The target is an archaeal peptidylprolyl isomerase, or possibly one domain of it. Its binding site combines histidine-rich loops, exposed backbone and hydrophobic patches on strands and helices.

Target sequence: MVLTKESDFVEIDYVGRIKESNKIFDLTFEDLAKKENIQSVGHHHYGAKVICLGMNNILSAIDKFLINKETNKTYTLELSSDQAFGKKDPKLMKIFPADALRKQNINPVPGLQINATGLLGTIVSVAGGRVTIDFNHPLASKNLVYELTINKIVSDDKQKLSSLVQSLIGLHDHDFTISLENNKAVIKSGTKLSDQTKEVFTKKVKVIIPNIDVSFSE

We start from a helical minibinder of 87 residues: MDEKKEILEILDKILDAVEEGKSPGDIYNILKKFVFKLREVPGIDNDDLKKLINALYYFAGPNPSDDPKDRSELREVLNELKEALKE

All structures and binding effects here come from computation, and none is an experimental measurement.

Our first candidate carries D26P, N29H and P68A. The binder's D26 and N29 hydrogen-bond to the backbone of target S60 and A84, respectively, and its P68 rests against target Q166, G170, L171 and H172. The candidate scores far below the starting design and cannot be reliably placed on the target. Proline may disturb helix 2, and alanine offers less contact surface, but the effects cannot be separated.

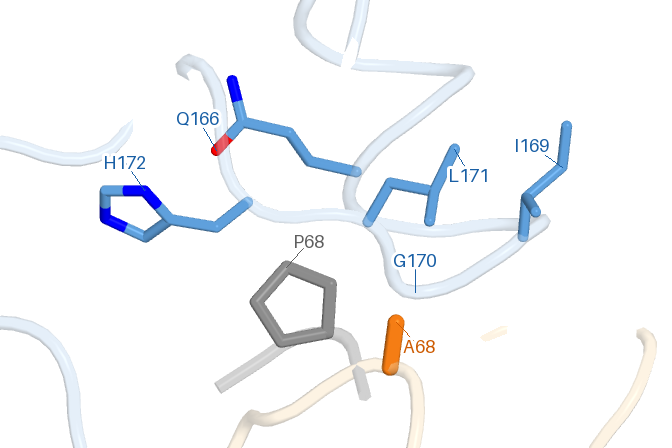
P68A near target Q166, G170, L171 and H172, with the old side chain gray, the new one orange and target residues blue. The close-ups each come from a single predicted structure, whose polar contacts are dashed; the text follows the consensus of the predictions, so the two can differ.

Next come K22L and D26S. The binder's K22 grazes target M55 and N56, while its D26 bonds to target S60. The pair is expected to reduce affinity. The binding geometry becomes uncertain, leaving no contacts to explain why.

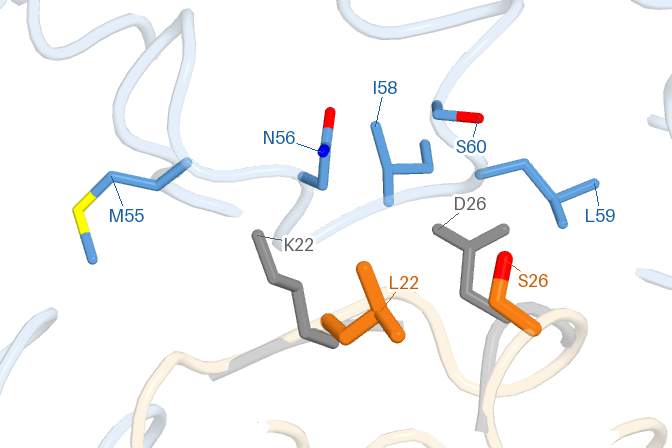
D26S and K22L, overlaid on the earlier pose, near target M55, N56 and S60.

V18A and D70H alter peripheral positions: binder V18 brushes target S167 and L168, and binder D70 brushes target H43. This candidate scores below the starting design, with no dependable placement. Perhaps the valine supports the binder's own fold.

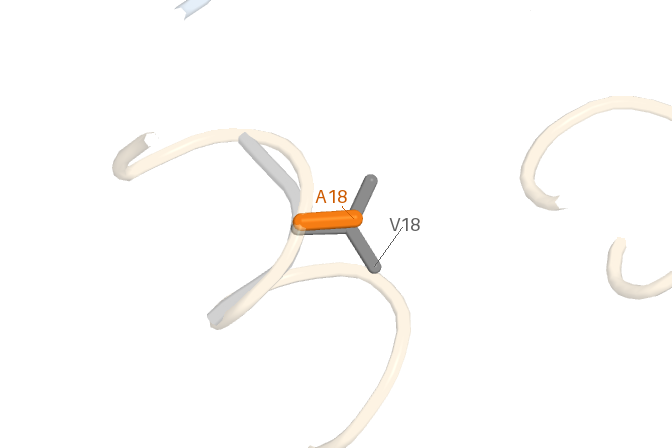
V18A, with no target residue close enough to be drawn.

Now take D26S, A60L and S72V. The original residues hydrogen-bond to target S60, H137 and G170, respectively, A60 through its backbone. We see a large drop in expected affinity, and no trustworthy pose. Larger side chains at binder positions 60 and 72 may crowd these close approaches.

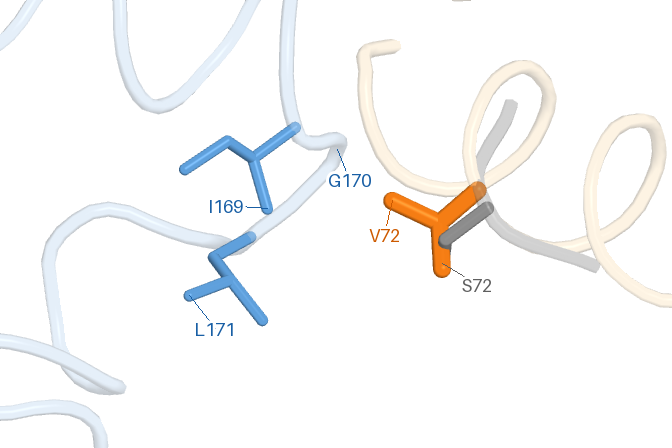
S72V, overlaid on the earlier pose, beside target I169, G170 and L171.

Consider R39Q with N63T. Binder R39 bonds to the backbone of target T117 and lies against L119, while binder N63 bonds to the backbone of target F25. Together they are expected to enhance affinity, and both are carried forward in the best design so far. The glutamine only skims target L119, but the threonine keeps the bond and adds contact with target D26, S40 and H44. Its compact, branched shape may suit this loop, though the credit belongs to the pair.

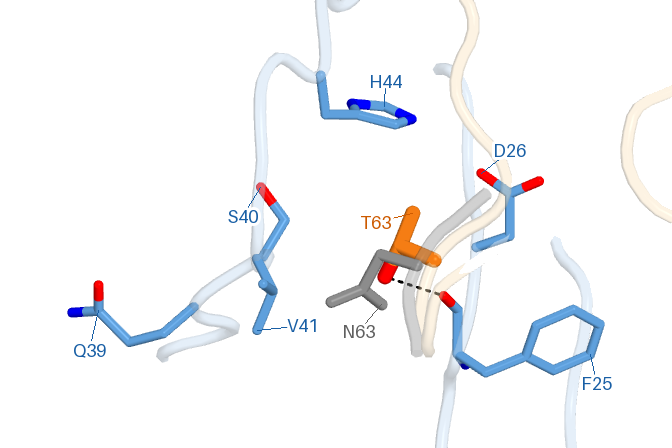
N63T among target F25, D26, S40, V41 and H44.

On that background we have K32P and K69R. Binder K32 bonds to the backbone of target F85, and binder K69 forms a salt bridge with target D175. The result scores far below the best design so far. The proline meets target L92 and the arginine meets target H172, replacing both polar interactions. Binder contacts with target L59 and S60 also vanish. Proline cannot donate a backbone hydrogen bond, so it plausibly distorts helix 2.

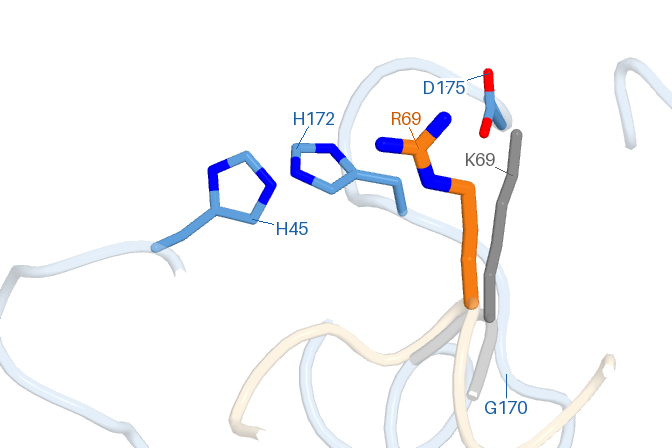
K69R near target H45, H172 and D175.

Another candidate combines N29D, R71K and S72A, at residues that bond to the backbone of target A84, S167 and G170, respectively. It is expected to reduce affinity sharply, and its position on the target is unresolved. Aspartate and alanine lack side-chain hydrogen-bond donors, and lysine has less reach than arginine, so these modest changes may add up.

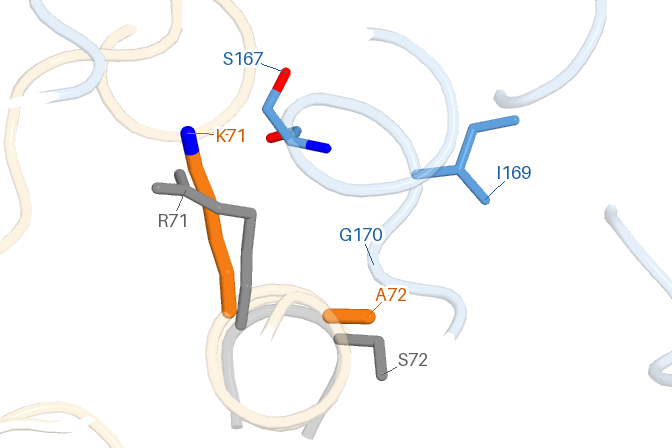
S72A and R71K, overlaid on the earlier pose, near target S167, I169 and G170.

We turn to E19L, G25A and D66N. Binder E19 lightly contacts target L168, Q196 and V200, and binder G25 grazes target L59 and F85. Binder D66 contacts target H44 and H45 and forms a salt bridge with target K49. This candidate scores above the best design so far and replaces it, so all three mutations stay. The leucine settles against target V200 and the alanine against target L59 and F85, while the asparagine makes only glancing contacts. Better hydrophobic contact, and alanine's preference for helices, may outweigh the lost salt bridge. The binder's D26 also loses its bond to target S60, so that bond appears dispensable.

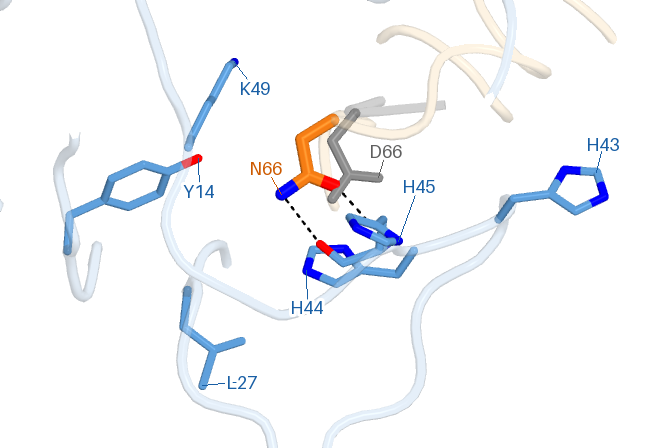
D66N near target Y14, L27, H44, H45 and K49.

With S65A, K69I and R71L, polar residues become nonpolar. Binder S65 bonds to the backbone of target H43, K69 now leans on that same histidine, and R71 bonds to the backbone of target S167. Expected affinity falls steeply, and no convincing pose emerges. A likely reason is that the new side chains cannot satisfy the target's exposed backbone.

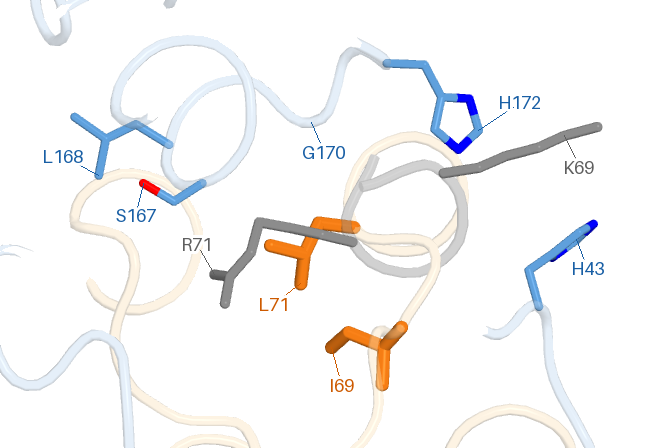
R71L and K69I, overlaid on the earlier pose, near target H43, S167 and H172.

F36Y, L49Y and G61H each add bulk. Binder F36 nestles among target L92, K94, L119 and F135, binder L49 touches target L119, and the backbone of binder G61 bonds to target H137. The combination scores below the best design so far. Binder Y36 bonds to the backbone of target K91 but retains only L92 of its former partners. Binder Y49 still meets target L119, and H61 trades its bond for contact with target P138. The added hydroxyl may draw the ring at 36 out of its patch, and the loop may need glycine's flexibility.

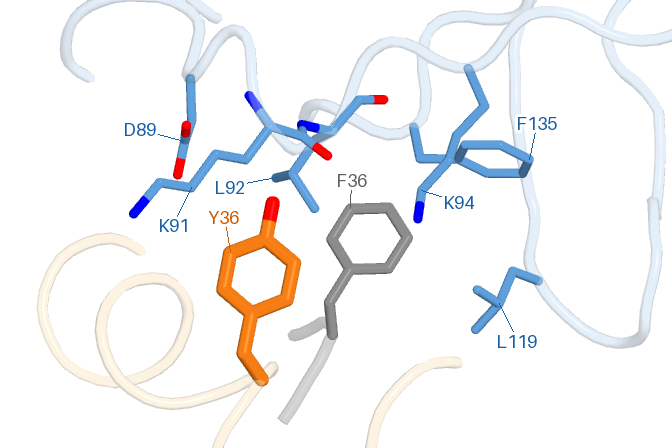
F36Y among target K91, L92, K94, L119 and F135.

What about N29L and Y57W? Binder N29 bonds to target A84, while binder Y57 lies against target V41 and L120 and bonds to target Q113. Expected affinity is essentially unchanged, and neither mutation is kept. The leucine contacts target F85, and the tryptophan spreads across target V41, Q113, L120 and P138. Extra contact surface may simply offset the lost hydrogen bonds.

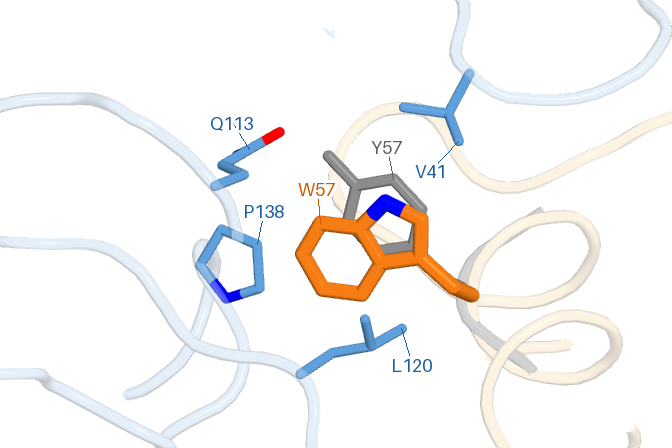
Y57W beside target V41, Q113, L120 and P138.

Then come E73A and R75E. Binder E73 just reaches target H43, and binder R75 bonds to the backbone of target I169. The pair is expected to reduce affinity greatly. The alanine has no lasting contact, the glutamate bonds to target T197 instead, and binder K69 leaves target H43. Backbone carbonyls near the end of a helix favor a positive donor, so the charge reversal is a plausible cause.

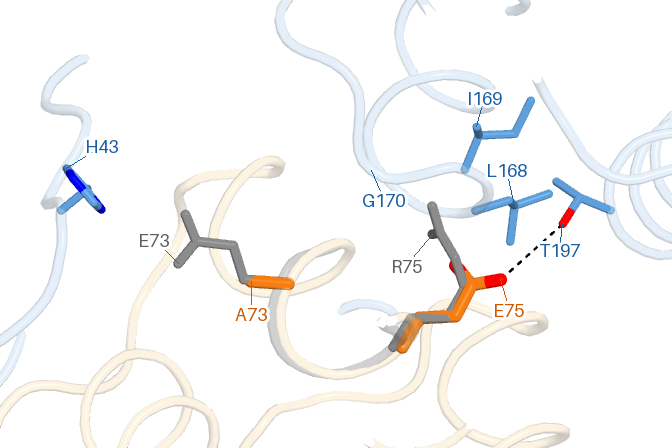
R75E and E73A near target H43, I169 and T197.

In Y58D with E80K, the tyrosine covers target V41 and G42, whereas the glutamate has no persistent partner. This candidate scores about level with the best design so far and is set aside. Neither new residue holds on to the target, and binder T63 shifts its bond from target V41 to F25. The tyrosine's contact therefore seems nonessential.

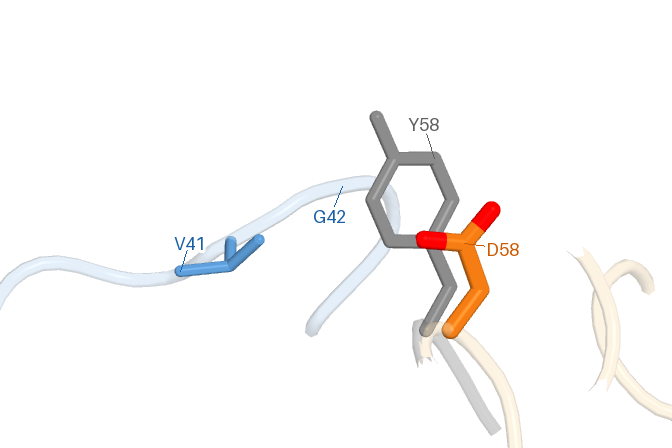
Y58D near target V41 and G42.

Now we have K22R and S65T. Binder K22 skims target M55 and N56, and binder S65 bonds to the backbone of target H43. These mutations are expected to enhance affinity, and both join the best design so far. The arginine stays peripheral, near target N56 and N57, while the threonine rests against target H44. Binder T63 gains a bond to target S40, and binder N66 to the backbone of target N57. Threonine may help organize this loop, although arginine could also contribute.

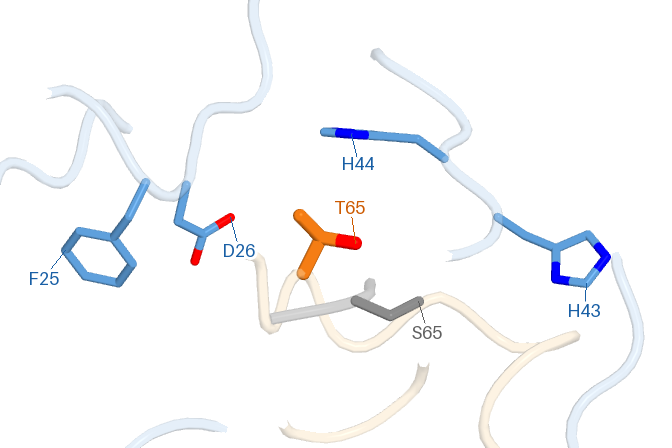
S65T near target F25, D26, H43 and H44.

Take E20D with S72H. Binder E20 lightly touches target M55, L168 and K204, and binder S72 sits against target G170, bonding to its backbone. The candidate scores below the best design so far. The aspartate gains a salt bridge with target K204, but the histidine touches target G170 without the hydrogen bond, which may cost more.

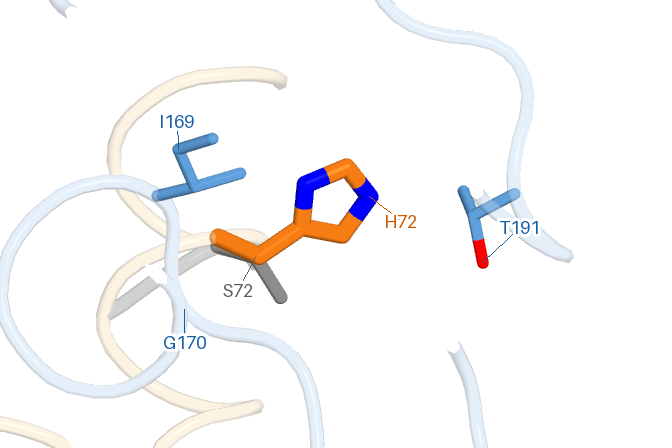
S72H near target I169, G170 and T191.

S72H also appears with L15I. Binder L15 has no stable target contact, and S72 again starts out bonded to target G170. This pairing, too, is expected to reduce affinity. The isoleucine brushes target Q196, the histidine again lacks the bond, and binder contacts with target A84 and F135 slip away. The repetition suggests that serine fits better here, though S72H is never tested alone.

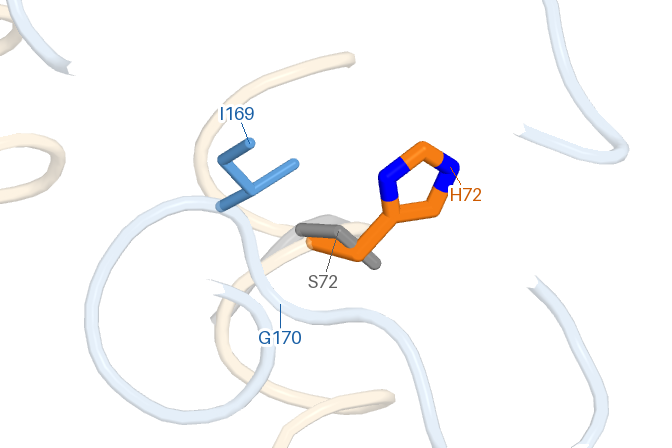
S72H beside target I169 and G170.

The overall best design carries E19L, K22R, G25A, R39Q, N63T, S65T and D66N. It scores far above the start, with a confidently predicted interface.

Final sequence: MDEKKEILEILDKILDAVLEGRSPADIYNILKKFVFKLQEVPGIDNDDLKKLINALYYFAGPTPTNDPKDRSELREVLNELKEALKE

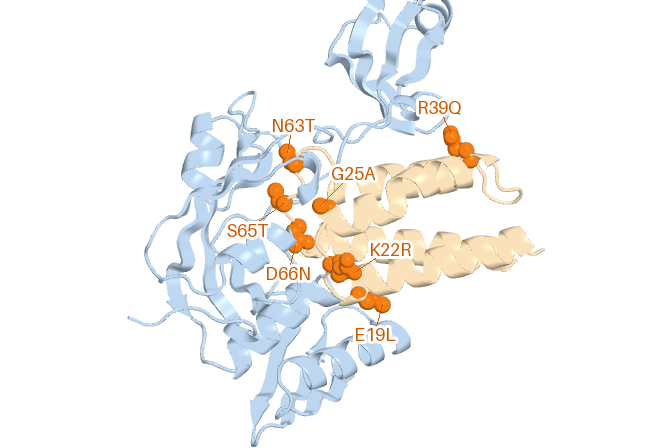
The final complex, with the target pale blue, the binder pale orange and mutated side chains as orange spheres.

So what does this target want? The predictions favor nonpolar side chains on its hydrophobic patches: binder L19 against target V200, A25 and Y28 against target F85, F36 and I53 around target L119, and an aromatic residue at binder position 57 over target V41 and L120.

They also favor hydrogen-bond donors facing exposed backbone, with binder R71, S72 and R75 meeting target S167, G170 and I169, and binder P68 fitting alongside. In the binder's loop, they favor keeping small A60 and G61 at target H137, followed by compact polar T63, T65 and N66 near target S40, H44 and N57.

The predictions argue against prolines within helix 2, extra bulk at binder positions 60, 61 and 72, and replacing the arginines of helix 4. Since every candidate changes several residues, these preferences remain inferences.